# Side-Chain Recognition Between a Minibinder and a TetR Family Regulator

The target, a TetR family transcriptional regulator from Desulfatibacillum: MTEQTKENRILDAATLEIAENGYANATMARIAKRANVSSGLIYFYFPKGKLQVLLSITVRFWKILNDRLETQLESISDPVARITEVARLAEFMLVRDNNRLYLAKVLIEELPRMFMINDEELKDTRMEITIQNRKFIHTIDSIIKDGQDQGIFDRDLNPSAVRQVLYGAVEMLLYGLFIKASRNEDLGYGKDDVKYTLDMLIWKFLCKTP

The starting minibinder: MFKILSKEEVDEILEKLKKYYEKGDIEKFVEWLKDKGISLREASFNVKFSGGDEDKAFALSIYIKKLAFLY

The predicted pose of the binder on its target:
Amino acid sequence: MTEQTKENRILDAATLEIAENGYANATMARIAKRANVSSGLIYFYFPKGKLQVLLSITVRFWKILNDRLETQLESISDPVARITEVARLAEFMLVRDNNRLYLAKVLIEELPRMFMINDEELKDTRMEITIQNRKFIHTIDSIIKDGQDQGIFDRDLNPSAVRQVLYGAVEMLLYGLFIKASRNEDLGYGKDDVKYTLDMLIWKFLCKTP
Amino acid sequence: MFKILSKEEVDEILEKLKKYYEKGDIEKFVEWLKDKGISLREASFNVKFSGGDEDKAFALSIYIKKLAFLY
């Protein structure tokens, strides 16, 4: 088992443990058991304990998102297609968690713990989250600006404001799916409706009207 | 239309969020907002655009908006 594979196994186990039992009830011992690793090994990878594990789940999520986006954008030059790939990151999250949205549950429910608790020993891990998030923002803003420079996107729109509209749309559609699924309620829309709705928002809102 | 809250009011919202989140008693945060006449969506909006650390503001606004779907 490679070192990266063991670390990923621990983070996968931690995601499930925290999603099922909550952060407060999760323990390093239960995570190690679920990952089929020793207590010594989990503390070798995460010597600062459960909060470090939680932050590392978040770092891995952003790194995977950014790496996927970079890979997919390598072969796409059209600004509409590029921003559409950004909008499709929601579908990526759903597929990765399969049937239960465990990762999304952990990331959303533990946001206050991630951002309101200062821990100097974990400052570097928190900085990595910030770095990855700002990389994502820069990618979006660059795509929008490039499309404006090419005359494809409306030049009167502010790229940061466009990003906020796209964030809001994706947030509301996915958040609805996550919360309503958690309550076993029918939303009246599914993943295909999310995809179509975001595509139409991009075409009707961002692109110049012929 | 959402009321635009002062910096002091947003800071108080964030302090109450931290307090009740750490205690595991988020329902009291929701009740406190209701008593203040501030909806969860209104609080989320004001936190998102509060002008501080953008990453923190964005993250906490998402969490507060989640509460709006639950309560």
């Amino acid at each position: 088992m490679t070192e990266q594979t063991k670390e990923n196994r621990i983070l996968d186990a931690a995601t499930l443990e925290i999603a099922e039992n909550g952060y407060a009830n999760a323990t390093m011992a239960r995570i190690a058991k679920r990952a089929n690793v020793s207590s010594g090994l989990i503390y070798f990878y995460f010597p600062k304990g459960k909060l470090q594990v939680l932050l590392s789940i978040t770092v891995r999520f952003w790194k995977i998102l950014n790496d996927r986006l970079e890979t997919q954008l390598e072969s796409i030059s059209d600004p509409v297609a590029r921003i559409t790939e950004v909008a499709r990151l929601a579908e990526f999250m759903l597929v990765r968690d399969n049937n239960r949205l465990y990762l999304a549950k952990v990331l959303i429910e533990e946001l206050p713990r991630m951002f309101m608790i200062n821990d100097e020993e974990l400052k570097d891990t928190r900085m990595e989250i910030t770095i990855q998030n700002r990389k994502f923002i820069h990618t979006i803003d660059s795509i929008i600006k490039d499309g404006q420079d090419q005359g494809i996107f409306d030049r009167d729109l502010n790229p940061s404001a466009v990003r906020q509209v796209l964030y809001g749309a994706v947030e509301m559609l996915l958040y609805g799916l996550f919360i309503k699924a958690s309550r076993n309620e029918d939303l009246g829309y599914g993943k295909d409706d999310v995809k179509y709705t975001l595509d139409m928002l991009i075409w009707k809102f961002l692109c110049k009207t012929p | 239309m959402f009321k635009i809250l002062s910096k002091e009011e947003v800071d108080e919202i964030l302090e109450k969020l931290k307090k009740y989140y750490e205690k595991g008693d988020i329902e009291k945060f929701v009740e406190w907002l209701k008593d203040k006449g501030i909806s969860l969506r209104e609080a989320s909006f004001n936190v998102k655009f509060s002008g501080g650390d953008e990453d923190k503001a964005f993250a906490l606004s998402i969490y507060i908006k989640k509460l709006a779907f639950l309560y």

The site was largely helical, with nonpolar target residues such as L111, P112, F115, M116 and Y175 lying among charged ones such as E109, R163 and E171. The 71-residue binder met it with helices 1 and 4. Residues numbered above 100 belong to the target, and all others to the binder.

All structures and outcomes here are computed predictions, unverified by measurement. Each variant was built on and compared with the template, the best design up to that point.

## The face of helix 4

The K56L+F69K variant was predicted to bind far more weakly than the template. K56 had rested against F115, and F69 against M172, Y175 and I179, but the variant could not be placed reliably on the target. A charged lysine would plausibly suit the nonpolar surroundings of F69 poorly, although K56L may have contributed.

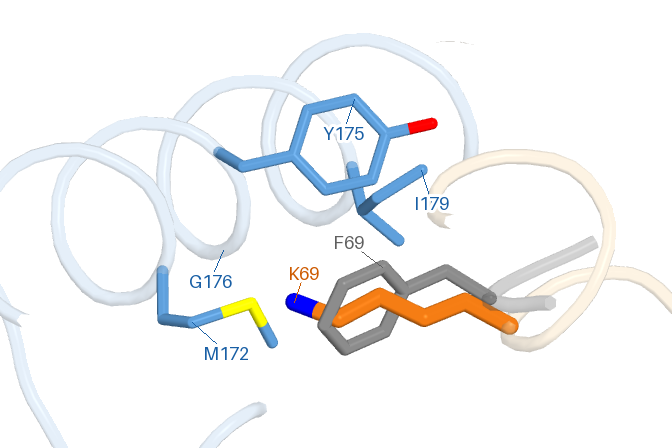
F69K beside target M172, Y175 and I179, with the old side chain in gray, the new one in orange and target residues in blue. In every panel, a dashed line is a polar contact in that particular model; the discussion ignores those that don't recur across predictions.

With the template as the baseline, F58Q left modelled affinity about level. The phenylalanine had packed against Y167, whereas the glutamine only grazed Q164 and E171. The ring seemed dispensable, but the template was retained.

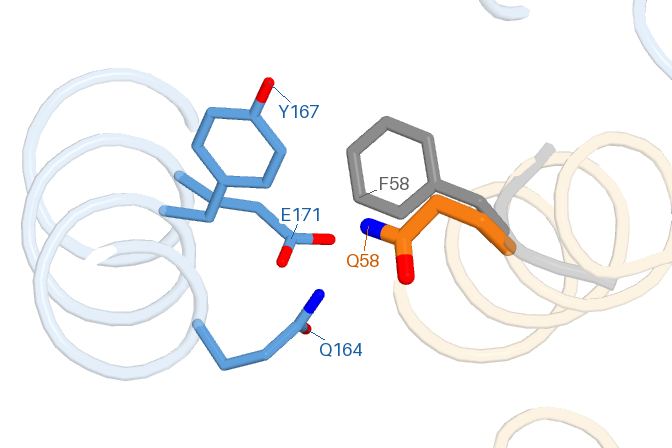
F58Q with target Q164, Y167 and E171.

The K66L variant was computed to be about as good a binder as the template, which again stayed. Leucine kept the contact with I108 and exchanged Y175 for F178. Elsewhere, K65 reached Y175 and K48 lost its hydrogen bond to Q164, so gains and losses may have cancelled.

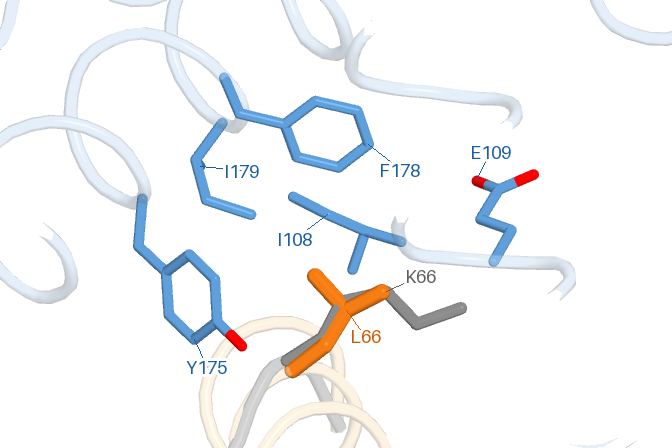
K66L with target I108, Y175 and F178.

## Helix 1 and its partners on helix 4

The K18F variant was expected to bind far more strongly than the template, and replaced it. Lysine had touched only M116, while phenylalanine spread across P112, F115 and M116. Y21 and E22 also settled against M116 as L17 and L60 left it, and A59 lost L111. The benefit probably came from covering a nonpolar patch with a flat, uncharged ring.

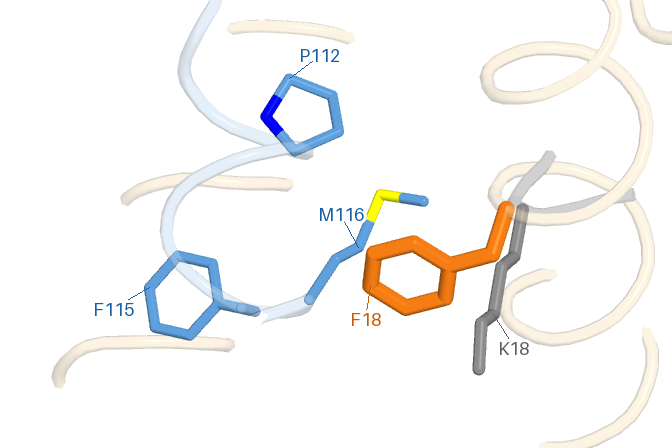
K18F with target P112, F115 and M116.

Relative to this template, F18R+Y21L+K65L sharply lowered predicted affinity. No dependable binding arrangement emerged. The mutations removed the ring on the nonpolar patch, the groups through which Y21 hydrogen-bonded to E110 and the E109 backbone, and the charge that paired K65 with E171. Any of these losses could have mattered.

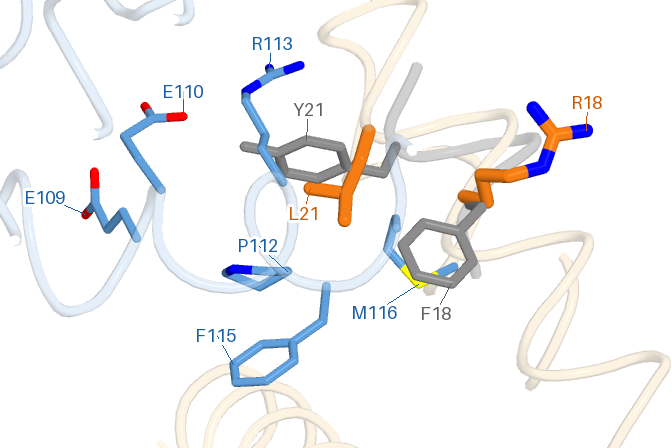
Y21L and F18R with target E109, E110, P112, R113, F115 and M116.

The K56P+L70A variant was modelled as a much worse binder than the template. Proline still touched F115, alanine gave up only a glancing contact with R183, and E54 gained a salt bridge to R134. These contacts hardly explained the decline, though proline, lacking a backbone NH, may have disturbed helix 4.

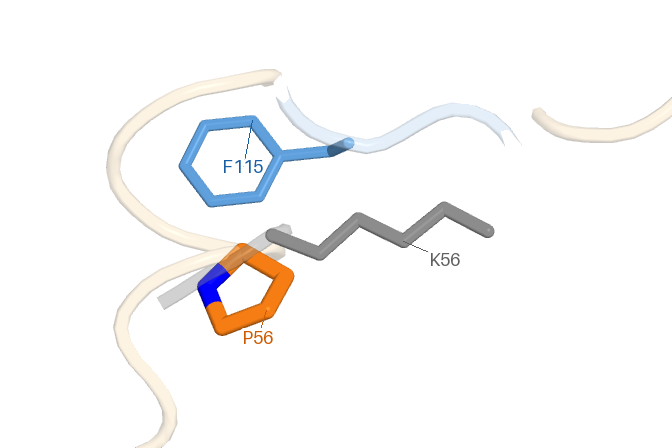
K56P with target F115.

The Y63F+L70E variant was predicted to bind more strongly than the template, and was carried forward. F63 packed against E109 and P112 just as tyrosine had. E70 replaced a leucine that had scarcely reached R183, and sat near the like-charged E109, ordinarily a liability. The contacts left the gain unexplained.

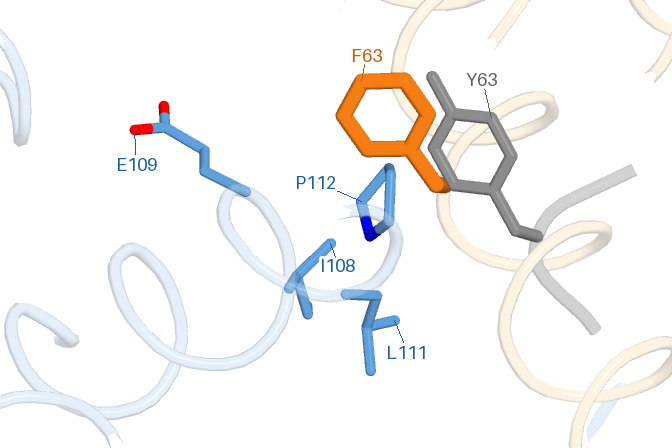
Y63F with target I108, E109, L111 and P112.

Against that baseline, F18H+A68N greatly reduced computed affinity. The smaller, more polar histidine kept M116 but lost P112 and F115. Y21 and E22 also left M116, while L17 returned to it and D55 hydrogen-bonded to T130. Neither residue at position 68 steadily touched the target, which made the uncovered patch the likelier cause.

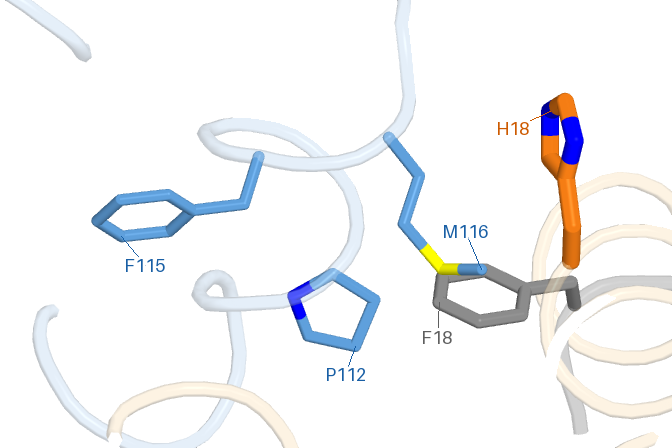
F18H with target P112, F115 and M116.

## Around target I108 and E109

The I62A+K66G+A68E variant was predicted to be a far poorer binder than the template. I62 had packed against I108 and L111, and K66 had touched I108 and formed a salt bridge with E109, while A68 had no steady partner. The variant found no convincing position. Trimming the contacting side chains presumably stripped away packing, and glycine may also have loosened the helix.

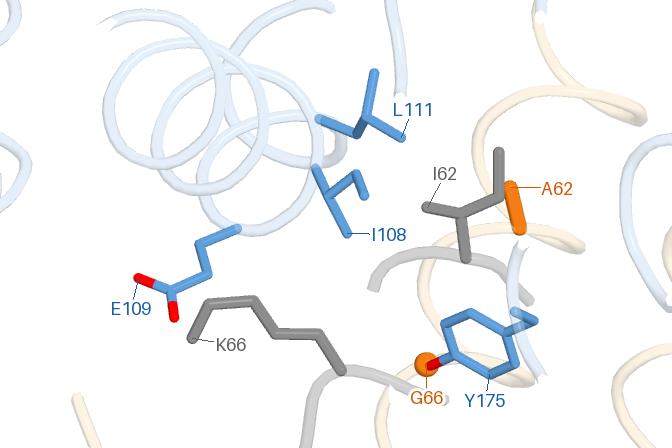
I62A and K66G with target I108, E109, L111 and Y175.

The Y21L variant was expected to bind much more weakly than the template. Tyrosine had hydrogen-bonded to E110 and the E109 backbone while lying against P112, R113 and M116. With leucine, the binder could no longer be confidently positioned. Because this mutation came alone, it suggested that nonpolar bulk could not replace a ring tipped with a hydroxyl.

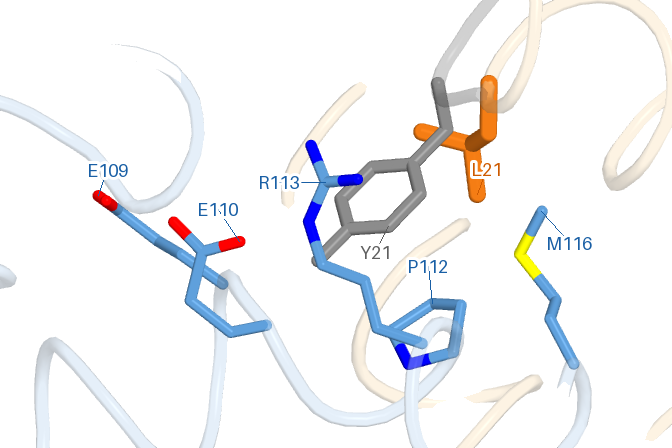
Y21L with target E109, E110, P112, R113 and M116.

Measured against the template in the model, F58Q+F63Y+K66Y raised predicted affinity, and the variant became the template. Q58 packed against Y167, where F58 had by then only brushed E171. The restored Y63 added L111 to its contacts with E109 and P112. Y66 kept I108, traded the E109 salt bridge for a hydrogen bond and reached Y175, while E70 was no longer close to E109. Tyrosine seemed well matched to the mixed polar and nonpolar surface at position 66, but its contribution was not isolated.

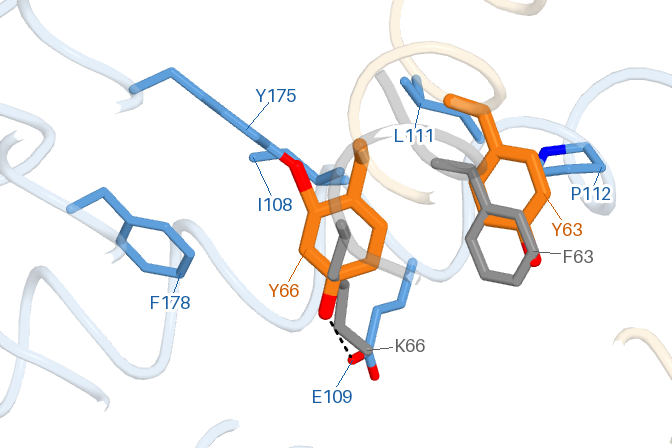
K66Y and F63Y with target I108, E109, L111, P112, Y175 and F178.

## The M116 patch and the Y175 surface

The F18R+I62L+K65L variant was computed to be a much worse binder than the template. L62 extended from L111 to E171 and Y175, hydrogen-bonding to the latter through its backbone. L65 packed against M172 and Y175 but forfeited the E171 salt bridge. R18 held only M116, from which Y21 and E22 withdrew. The added packing apparently could not offset the losses.

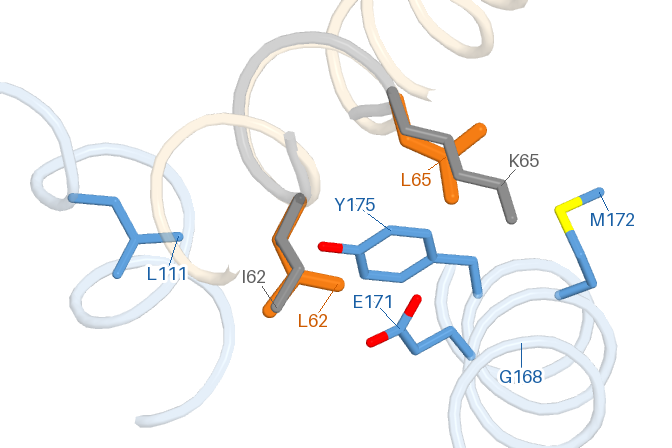
I62L and K65L with target L111, E171, M172 and Y175.

The F18W+Y66D variant was predicted to bind far less tightly than the template. Tryptophan lay against M116 and I117 instead of reaching P112 and F115, perhaps being too large for the same seat. D66 hydrogen-bonded to Y175 and lost E109, which its negative charge would tend to repel. Either mutation could have been costly.

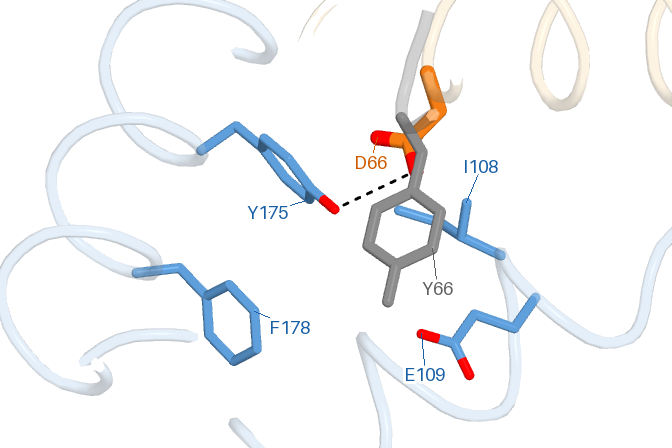
Y66D with target I108, E109, Y175 and F178.

With the template as the baseline, F18L+K56N cut modelled affinity steeply. Leucine retained P112 and M116 but missed F115, although N56 still touched that residue and L60 now did too. Shape may have mattered alongside hydrophobicity at position 18, but the shorter side chain at 56 could have shared responsibility.

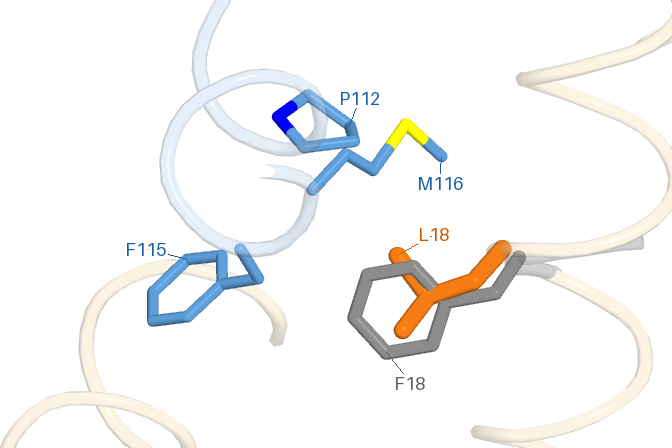
F18L with target P112, F115 and M116.

## The C-terminal region and helix 1

The E70D variant was expected to be a far worse binder than the template. Yet glutamate had made no steady target contact, and aspartate formed a salt bridge with R183. The contacts did not account for the result. Aspartate's lower helix propensity was one possible factor.

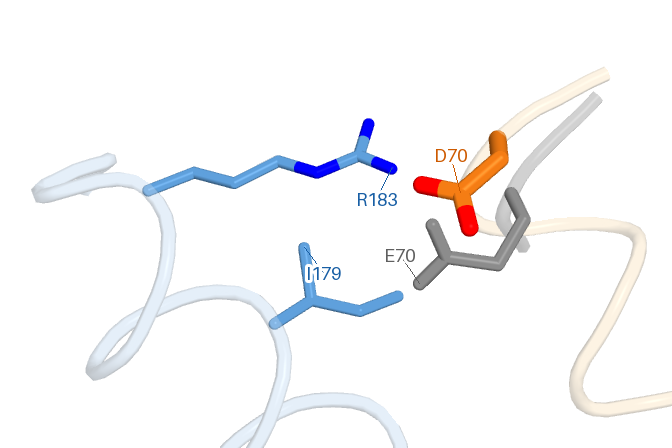
E70D with target I179 and R183.

The E22Q+Y66K+F69Y variant was modelled as binding much more weakly than the template. Q22 still touched M116. K66 preserved the packing of Y66 but not its hydrogen bond to E109, and E70 again lay near that glutamate. Y69 added M172 while losing the backbone hydrogen bond from F69 to R183, and Y63 lost L111. The missing hydrogen bonds offered a plausible, unproven explanation.

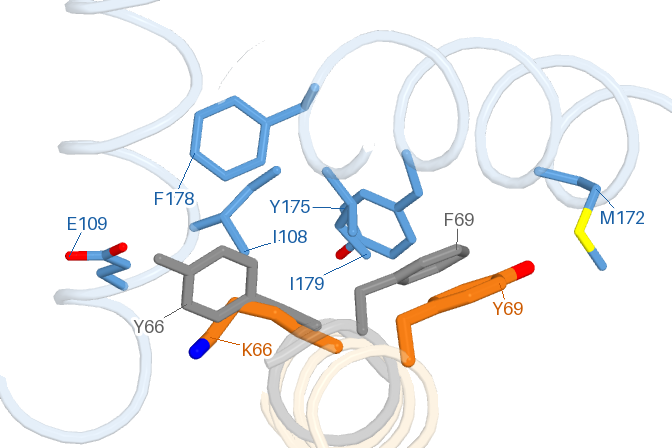
Y66K and F69Y with target I108, E109, M172, Y175, F178 and I179.

Relative to the template, F18Y+Y63F+F69P greatly lowered predicted affinity. No credible complex was obtained. Proline removed the ring lying on Y175 and I179 and may have distorted the helix end, while Y18 brought a hydroxyl to a nonpolar patch. F63 had been tolerated earlier, making it a less likely cause.

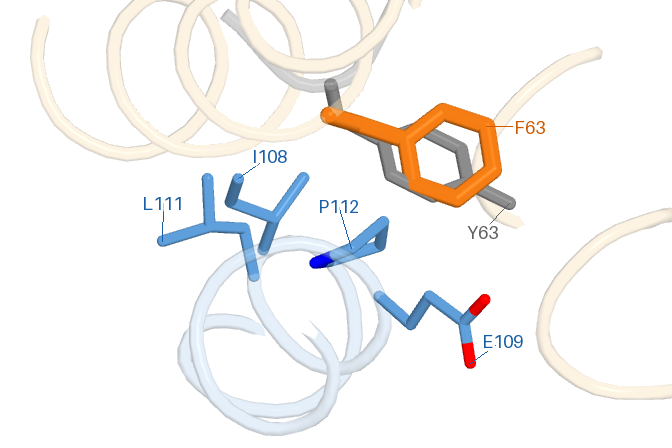
Y63F with target I108, E109, L111 and P112, the variant laid onto the earlier design's pose.

The F18H+Y21R variant was computed to be a far poorer binder than the template. It too lacked a reliable placement. Histidine had already covered the patch incompletely, and arginine, though complementary in charge to E109 and E110, probably could not reproduce the way Y21 combined packing with hydrogen bonding.

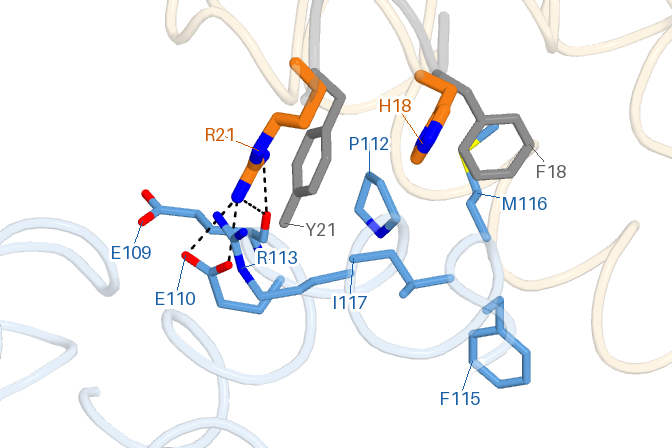
Y21R and F18H with target E109, E110, P112, R113, F115, M116 and I117.

## The interface as a whole

The best design carried K18F+F58Q+K66Y+L70E, with position 63 back at tyrosine. It had a confidently modelled interface and was predicted to bind far more strongly than the starting design.

Its sequence: MFKILSKEEVDEILEKLFKYYEKGDIEKFVEWLKDKGISLREASFNVKFSGGDEDKAQALSIYIKYLAFEY

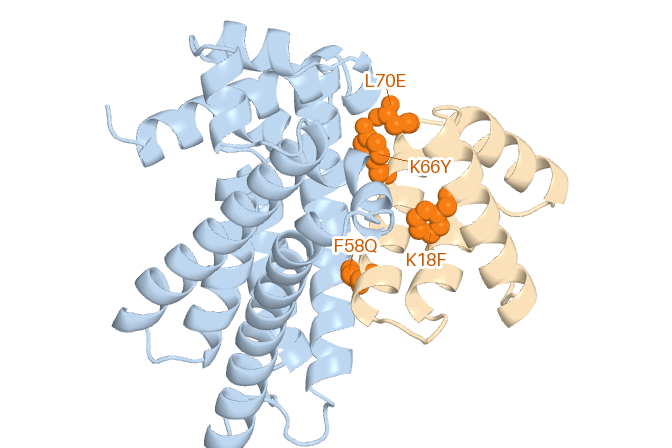
The final complex, with the target in pale blue, the binder in pale orange and side chains that differ from the start as orange spheres.

The predictions favored phenylalanine at binder position 18, spanning target P112, F115 and M116, and tyrosine at 21, hydrogen-bonding to E109 and E110. Single mutations supported both choices. On helix 4, the favored design placed nonpolar I62 against L111, aromatic Y63 against E109, L111 and P112, Y66 between I108, E109 and Y175, and F69 against Y175 and I179. Evidence for these came mostly from combined mutations. Salt bridges from E54 to R163, D55 to R134 and K65 to E171 completed the interface, while position 58 accepted either phenylalanine or glutamine.

The predictions disfavored leucine at 21 and aspartate in place of E70, despite the latter's new salt bridge. Less directly, they argued against replacing F18, even with another aromatic residue, against putting charge at 69 or shrinking 62 and 66, and against introducing proline or glycine into helix 4.